Q: Which surface of the target, a Cu-Zn superoxide dismutase from Diabrotica, does this 67-residue minibinder cover?

Target sequence: MIKIALCAAILAIAYAEEGTVYLFDPTGKSGVSGNVRFLKLPNGINVVGEIRGLTPGKHGFHIHQEGNISPSCLAAGGHFNPFAKHHGGPDDADRHVGDLGNIEADKNGVALIDFHDNKISFEGKTSIFGRSVVVHEKVDDLGKGGHPDSLKTGNAGGRLACGVVGVVSVML

Starting binder: SKEEEFTRNLILTGFFLPERYRYEGREAIEEAGGEPTEEAIQAFVATESEKYASTSEENIAQFRAAQ

This is the structural model for those sequences.
Amino acid sequence: MIKIALCAAILAIAYAEEGTVYLFDPTGKSGVSGNVRFLKLPNGINVVGEIRGLTPGKHGFHIHQEGNISPSCLAAGGHFNPFAKHHGGPDDADRHVGDLGNIEADKNGVALIDFHDNKISFEGKTSIFGRSVVVHEKVDDLGKGGHPDSLKTGNAGGRLACGVVGVVSVML
Amino acid sequence: SKEEEFTRNLILTGFFLPERYRYEGREAIEEAGGEPTEEAIQAFVATESEKYASTSEENIAQFRAAQ
Repeated sequence: MIKIALCAAILAIAYAEEGTVYLFDPTGKSGVSGNVRFLKLPNGINVVGEIRGLTPGKHGFHIHQEGNISPSCLAAGGHFNPFAKHHGGPDDADRHVGDLGNIEADKNGVALIDFHDNKISFEGKTSIFGRSVVVHEKVDDLGKGGHPDSLKTGNAGGRLACGVVGVVSVML
Repeated sequence: SKEEEFTRNLILTGFFLPERYRYEGREAIEEAGGEPTEEAIQAFVATESEKYASTSEENIAQFRAAQ
């Protein structure tokens, strides 16, 4: 009781400073896993990390609405889209908040992640906490594929691994 | 341990989510044509918070099994 109340009081005046996600395949079949950190900056968030076990090349990398990784990342739902926009690339004005583009795996199946995004945040309507990150089977066409699904999912295919974005550290 | 860190992060996150659930609750009630009274918003928050706790338990179990 006292410990819970104290923790709640502390968090009422705190700001989340860093987020993290551990990506894995809940089915165990894809062999894909990784860690990604979200570092708060004055003008956005740096997304830094590594994902292993990917086929070489580009893979769609998105934040999904729900923080539910079952059964095979499907309950994570669609792309995080609080402003009801179309799917796009991270540099497009018309994009889902969760549209973080592609990551690229090298010949050893390792994607190194290091980019800045100014649409995701830790607070308010665009907060990513408690949502999922999903890495996809195929390249995201960034809304430009000419396919009916290009403006919805980017034709990135199935979901290889996912994880829930959690708070790591706070500032008082 | 990694599991302890994973669990701590989800617990800590749970303190940040009620404010988001209030935003989502207000929007859902208004879209359905209802009045977003404080009582209605709090019912939505309670439902979503309970779902988060249940989902978090399942996610932790899946994380543990994958280690």

A: It covers a patch of strands and neighbouring loops. The binder's first helix lies against target Val164, Gly166, Val167 and the stretch from Gly124 to Arg131. Its second helix meets target Tyr22, Phe24 and the loop around Ile69. The structures and binding outcomes here are all computed, not measured.

Q: The first candidate changes binder Thr13 to Asp. This first-helix threonine rests against target Phe129, Gly166 and Val167 and hydrogen-bonds to the Val167 backbone. Does the mutation weaken the binder's hold?

A: Yes, the predicted hold is reduced. Asp13 bonds to the backbone of target Gly130 and Val167, but keeps only Gly166 as a packing partner. The extra bond probably cannot pay for placing a charge in largely nonpolar surroundings. The starting design remains the parent, the best so far, on which the next candidate is built.

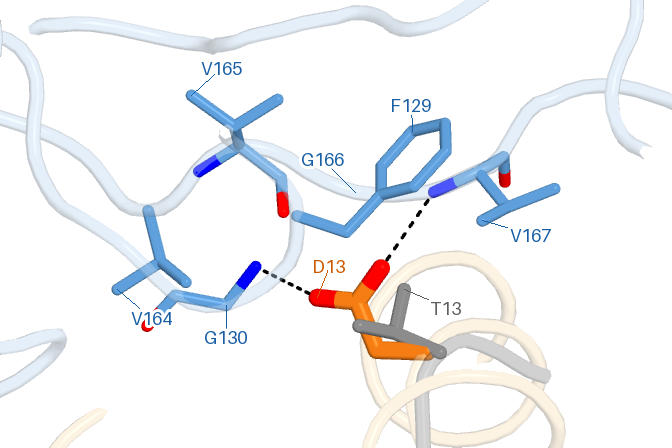
Binder Thr13 to Asp, with the old side chain gray, the new one orange and target residues, including Phe129, Gly166 and Val167, blue. In every panel, a dashed line is a polar contact in that particular model; only those that persist from model to model count as bonds in the text.

Q: Binder Leu17, a turn further along, sits against target Phe129 and Gly130. How does Leu17 to Ile rank against the parent?

A: Level with it in predicted binding, so leucine stays. Isoleucine only grazes those two residues, which suggests that somewhat looser hydrophobic contact is tolerated here.

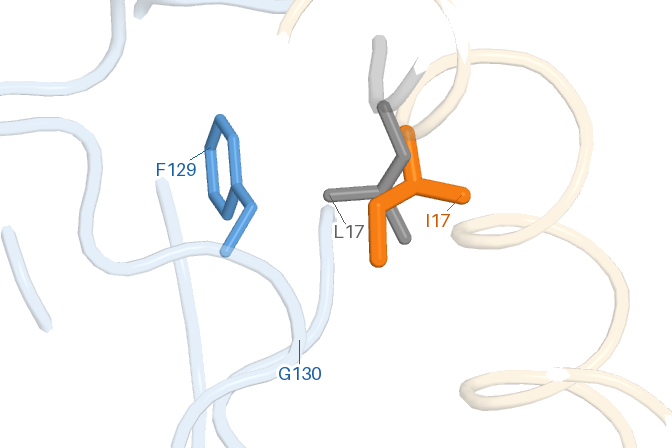
Binder Leu17 to Ile beside target Phe129 and Gly130.

Q: Take binder Thr13 to Tyr together with Gln62 to Tyr. The threonine bonds to target Val167, and the glutamine, on the second helix, touches target Ile69. Does this candidate gain or lose affinity?

A: It loses a great deal of predicted affinity and is dropped. The binder cannot be placed reliably, so there are no new contacts to describe. A tyrosine ring may be too large for the threonine's site, but either mutation could be responsible.

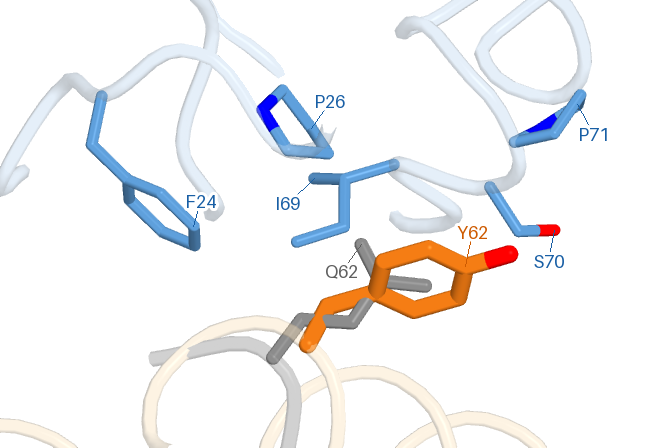
Binder Gln62 to Tyr, with target Phe24, Pro26 and Ile69 to Pro71.

Q: Binder Lys2, at the start of the first helix, just brushes target Tyr22. What does Lys2 to Leu do to recognition of the target?

A: Predicted recognition looks essentially the same, and the parent stands. Leu2 settles against target Tyr22, and binder Phe16 picks up target Tyr15, but these added contacts bring no evident benefit.

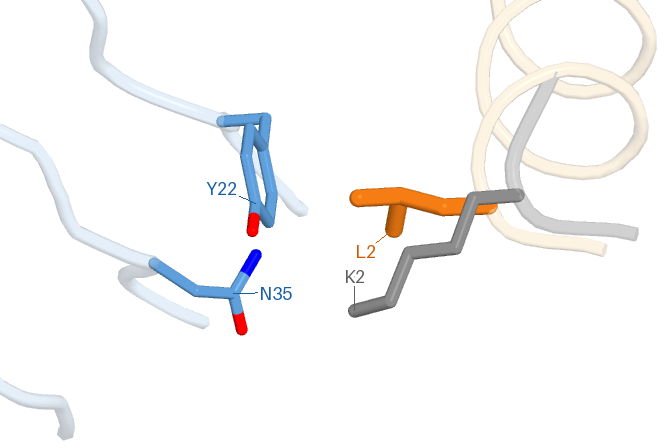
Binder Lys2 to Leu near target Tyr22 and Asn35.

Q: Next come binder Phe15 to Met and Asn59 to Gln. Phe15, on the first helix, has no consistent partner. Asn59, on the second, bonds to the backbone of target Gly67 and touches Ile69. Is the hold reduced?

A: Yes, the modelled hold is far weaker, and neither mutation is kept. Met15 reaches target Ala9, while Gln59 retains the asparagine's contacts and adds target Val164. The contacts do not explain the loss, and the two effects cannot be separated.

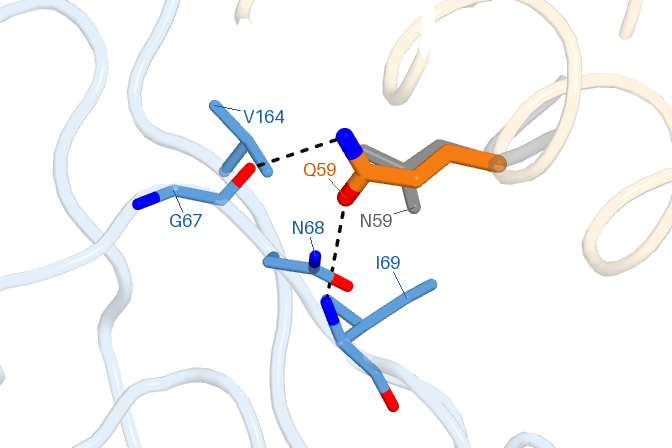
Binder Asn59 to Gln, with target Gly67, Asn68, Ile69 and Val164.

Q: Binder Phe63, on the second helix, lies against target Tyr22 and Phe24. Where does Phe63 to Met rank?

A: About equal to the parent in the predictions, so phenylalanine stays. Methionine touches both rings, and binder Lys2 also comes against target Tyr22. A flexible nonpolar side chain can apparently stand in for the aromatic one.

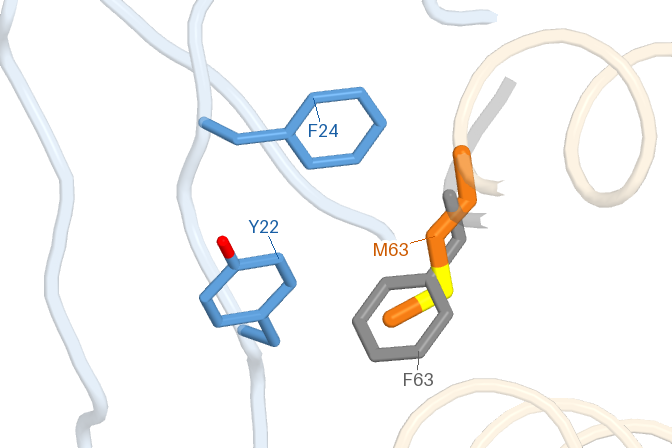
Binder Phe63 to Met beside target Tyr22 and Phe24.

Q: On the first helix, binder Phe16 contacts target Ala16, Val167 and Val170. Does Phe16 to Thr gain or lose affinity?

A: Neither; computed affinity is about unchanged, and the parent is retained. Thr16 only skims target Ile13, Phe129 and Val167, and binder Arg20 stops packing against target Arg131. The large ring therefore seems to contribute little overall.

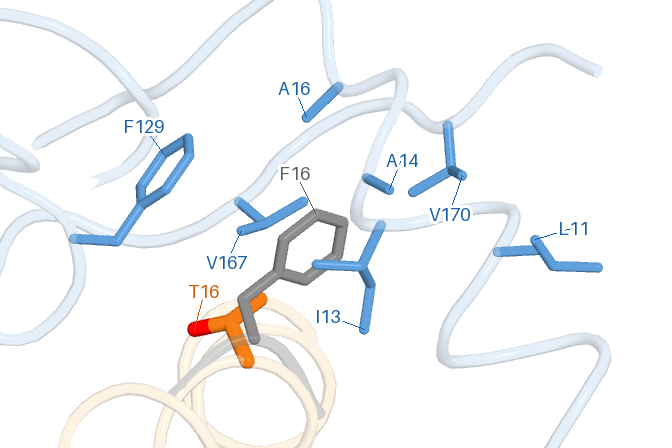
Binder Phe16 to Thr among target residues including Ile13, Ala16, Phe129, Val167 and Val170.

Q: Suppose binder Thr13 to Asn comes with Thr55 to Phe. Thr13 has its bond to target Val167 and the packing around it, and Thr55, on the second helix, touches target Asn68. How is recognition affected?

A: Recognition is predicted to suffer, so both are discarded. Asn13 bonds to the backbone of target Val165 instead and loses the threonine's packing. Phe55 still touches Asn68, while binder Gln62 trades target Ile69 for Pro26 and Pro71. Losing the threonine's fit is a plausible cause, though the phenylalanine may share the blame.

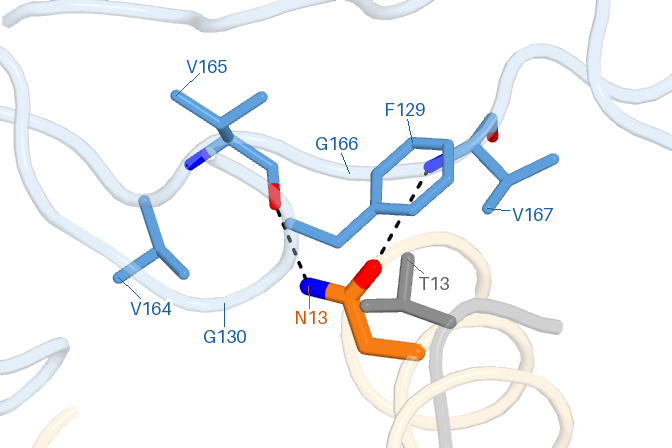
Binder Thr13 to Asn, with target Phe129, Gly130 and Val164 to Val167.

Q: Another candidate pairs binder Thr55 to Val with Glu58 to Asn. They face the same target loop, Thr55 against Asn68 and Glu58 just reaching Ser70. Does this loosen the hold?

A: No, the predicted hold becomes firmer, and this candidate becomes the parent. Val55 keeps the Asn68 contact and Asn58 hydrogen-bonds to Ser70, although binder Thr13 loses its packing against target Phe129. The new bond may steady the loop, or valine may fit better; neither mutation is tested alone.

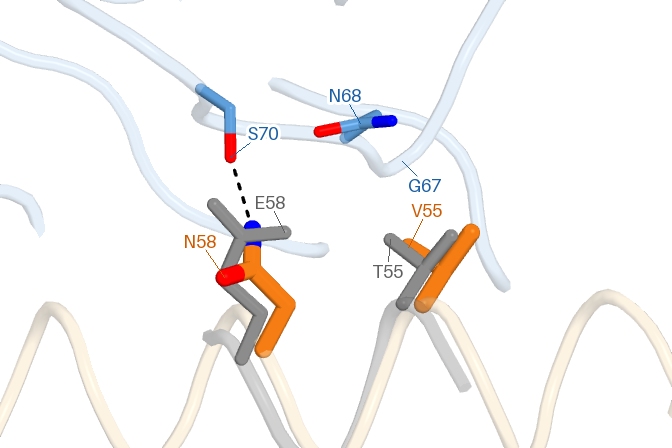
Binder Thr55 to Val and Glu58 to Asn beside target Gly67, Asn68 and Ser70.

Q: Binder Ala53 and Ser56, on the second helix, make no lasting contact with the target. How does Ala53 to Val plus Ser56 to Ala rank against the new parent?

A: Far below it in predicted binding, so the pair is dropped. Val53 meets target Ile2, Ala56 grazes it, and binder Thr13 regains target Phe129. These contacts do not account for so large a fall.

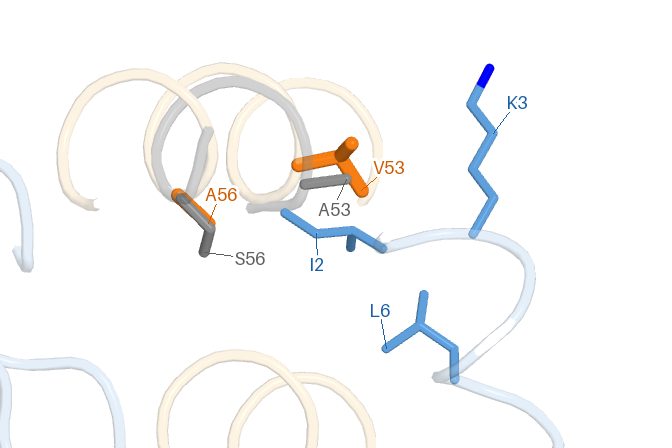
Binder Ala53 to Val and Ser56 to Ala, with target Ile2, Lys3 and Leu6.

Q: In this parent, binder Phe16 touches target Tyr15, Ala16, Val167 and Val170. Tell me whether Phe16 to Val gains or loses affinity.

A: It gains predicted affinity, and Val16 joins Val55 and Asn58 in the parent. Valine nestles against target Phe129 and Val167. A compact nonpolar side chain probably suits this hydrophobic pair, which would also explain why threonine, similar in shape but polar, brings no gain in the earlier parent.

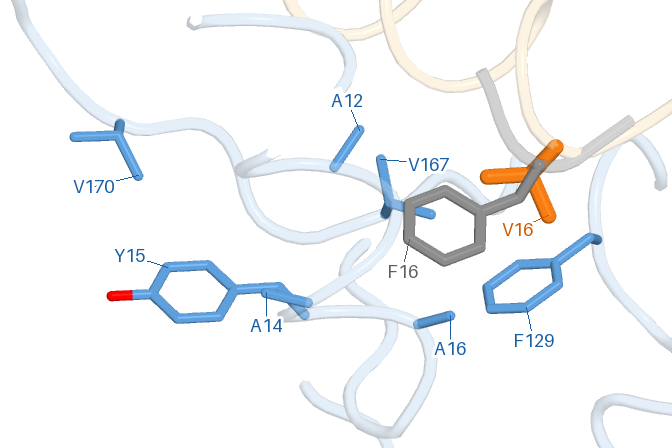
Binder Phe16 to Val among target residues including Tyr15, Ala16, Phe129, Val167 and Val170.

Q: Returning to binder Phe63, against target Tyr22 and Phe24, what does Phe63 to Glu do to recognition?

A: Modelled recognition suffers badly, and phenylalanine stays. Glutamate still touches both rings, as methionine does. The likely difference is that a carboxylate pays heavily for giving up water against an aromatic surface.

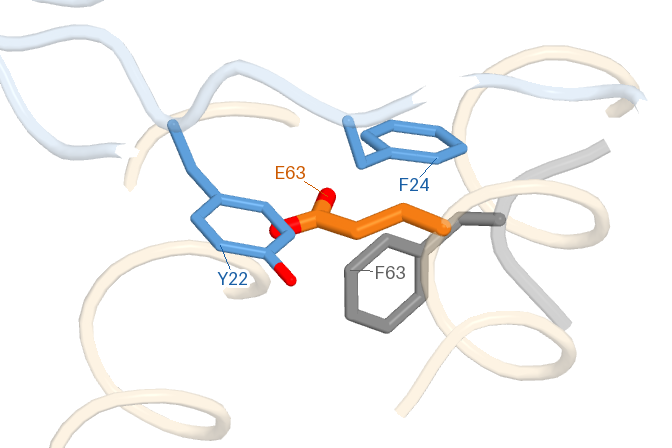
Binder Phe63 to Glu beside target Tyr22 and Phe24.

Q: Binder Phe15 now rests on target Ala9. Does Phe15 to Ile reduce the hold?

A: No, the expected hold is essentially unaffected, and the parent is unchanged. Ile15 touches target Val170 instead, apparently exchanging one modest hydrophobic contact for another.

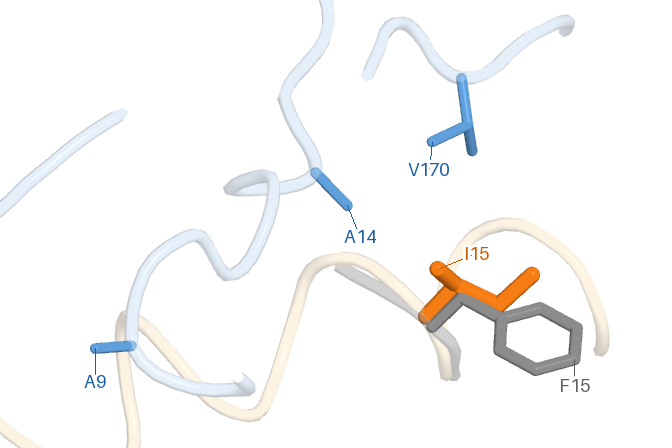
Binder Phe15 to Ile, with target Ala9, Ala14 and Val170.

Q: Consider binder Val16 to Met with Ala66 to His. Val16 contacts target Phe129 and Val167, and Ala66, at the end of the second helix, contacts target Phe24 and Pro26. Where does this candidate rank?

A: Below the parent in the predictions, so it is set aside. Met16 keeps only Val167, His66 lies against target Tyr22 and Phe24, and the binder shifts. Binder Asn9 gains contacts with target Gly166 and Val167, including a backbone hydrogen bond, but binder Phe6, Thr13 and Leu17 lose their packing against target Phe24, Gly166 and Phe129, respectively. Either larger side chain might be pushing the helices out of place.

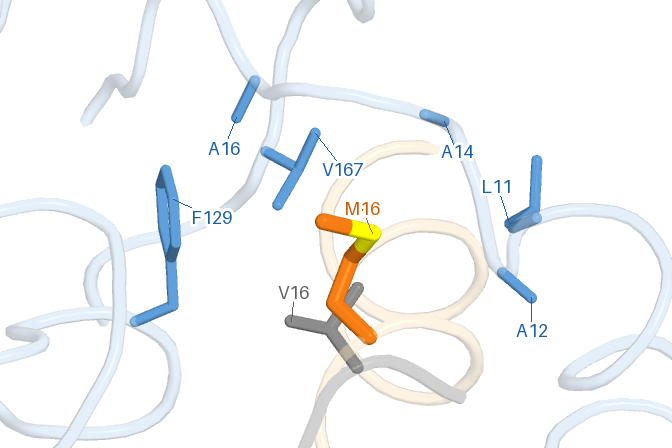
Binder Val16 to Met among target residues including Ala16, Phe129 and Val167.

Q: What about binder Leu12 to Tyr with Arg20 to Trp, both on the first helix? Leu12 brushes target Val167 through Val170. Arg20 lies against target Ser127 and the like-charged Arg131, and bonds to the Phe129 backbone. Is affinity gained or lost?

A: Predicted affinity falls sharply, and neither is kept. Tyr12 touches target Ser169, Trp20 moves to target Phe122 and Glu123, and binder Val16 loses Phe129. Giving up the arginine's backbone bond may outweigh any relief from charge repulsion, though the tyrosine could also contribute.

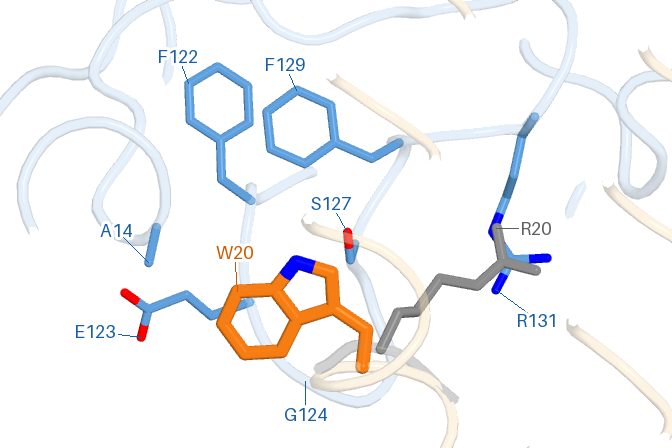
Binder Arg20 to Trp among target residues including Phe122, Glu123, Ser127, Phe129 and Arg131.

Q: Binder Thr13 currently sits against target Gly166 and bonds to the Val167 backbone. How does Thr13 to Lys affect recognition?

A: Predicted recognition is much poorer, so threonine stays. Lys13 finds no stable partner and the binder shifts. Binder Leu10 loses target Val164, and binder Leu17 loses target Phe129 and Gly130, although binder Gln62 gains a hydrogen bond to target Ser70. A long, charged side chain probably cannot fit where the helix approaches the strand so closely.

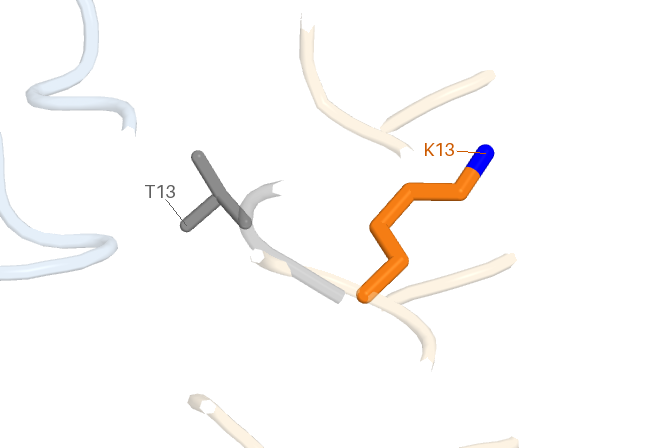
Binder Thr13 to Lys, with the old binder laid onto the new pose and no target residue near enough to draw.

Q: Now take binder Arg20 to His with Tyr23 to Val. Arg20 has its contacts with target Ser127, Phe129 and Arg131, and Tyr23, a turn further on, covers target Gly124 and Lys125. Is the hold weakened?

A: Yes, the computed hold is greatly reduced, and the parent stands. His20 hydrogen-bonds to Ser127 and touches Phe129 without bonding to its backbone, while Val23 has no consistent contact. The shorter side chains seem to lack the reach for this loop, but their separate effects are unknown.

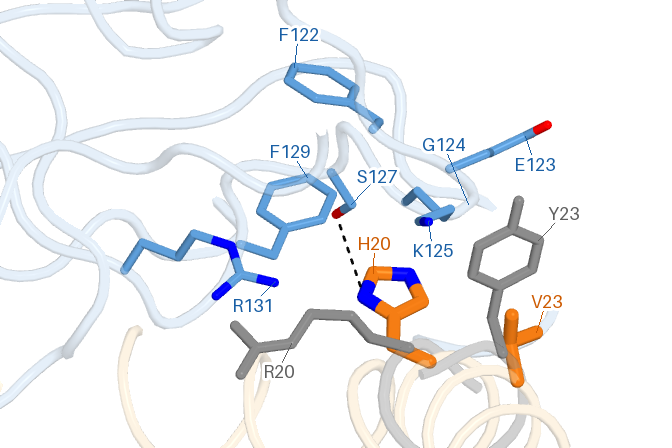
Binder Arg20 to His and Tyr23 to Val among target residues including Gly124, Lys125, Ser127, Phe129 and Arg131.

Q: Which design is best overall?

A: The one carrying binder Phe16 to Val, Thr55 to Val and Glu58 to Asn. It is predicted to bind far better than the starting design, and its interface is modelled with confidence.

Final binder: SKEEEFTRNLILTGFVLPERYRYEGREAIEEAGGEPTEEAIQAFVATESEKYASVSENNIAQFRAAQ

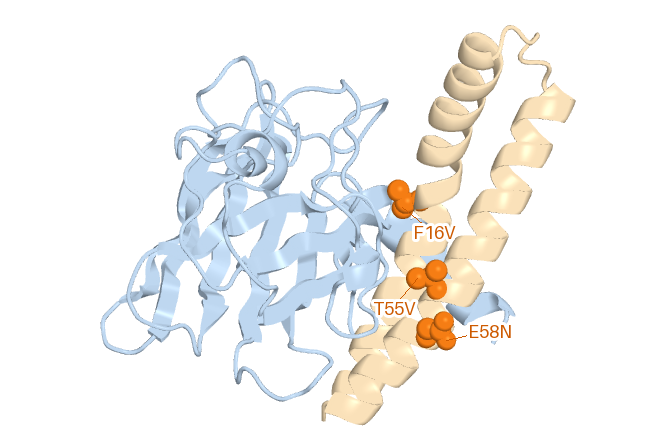
The whole final complex, with the target pale blue, the binder pale orange and the side chains that differ from the start as orange spheres.

Q: What does this target want from a binder?

A: On the first helix, the predictions favor small, close-fitting side chains at the centre: Thr13 bonding to the target Val167 backbone, and a compact nonpolar Val16 against target Phe129 and Val167. Binder Phe6, Leu10 and Leu17 supply the surrounding hydrophobic contact. Further along, they favor keeping binder Arg20 and Tyr23 against the target loop, although that evidence comes from paired mutations. Binder Glu24 and Glu27 form salt bridges with target Arg131 and Lys125, whose value is untested.

On the second helix, they favor Val55 and Asn58 together beside target Asn68 and Ser70, with binder Asn59 bonding to that loop's backbone and Gln62 resting against it. Binder position 63 calls for a nonpolar side chain, phenylalanine or methionine, against target Tyr22 and Phe24.

The predictions argue most clearly against charge at binder position 13 and an acidic side chain at 63. Paired mutations that add bulk at small residues such as Thr13, Ala53 and Ala66 also fare poorly, while hydrophobic substitutions at binder positions 2 and 15 make little difference. Matching size and polarity to each site appears to matter more than adding contacts.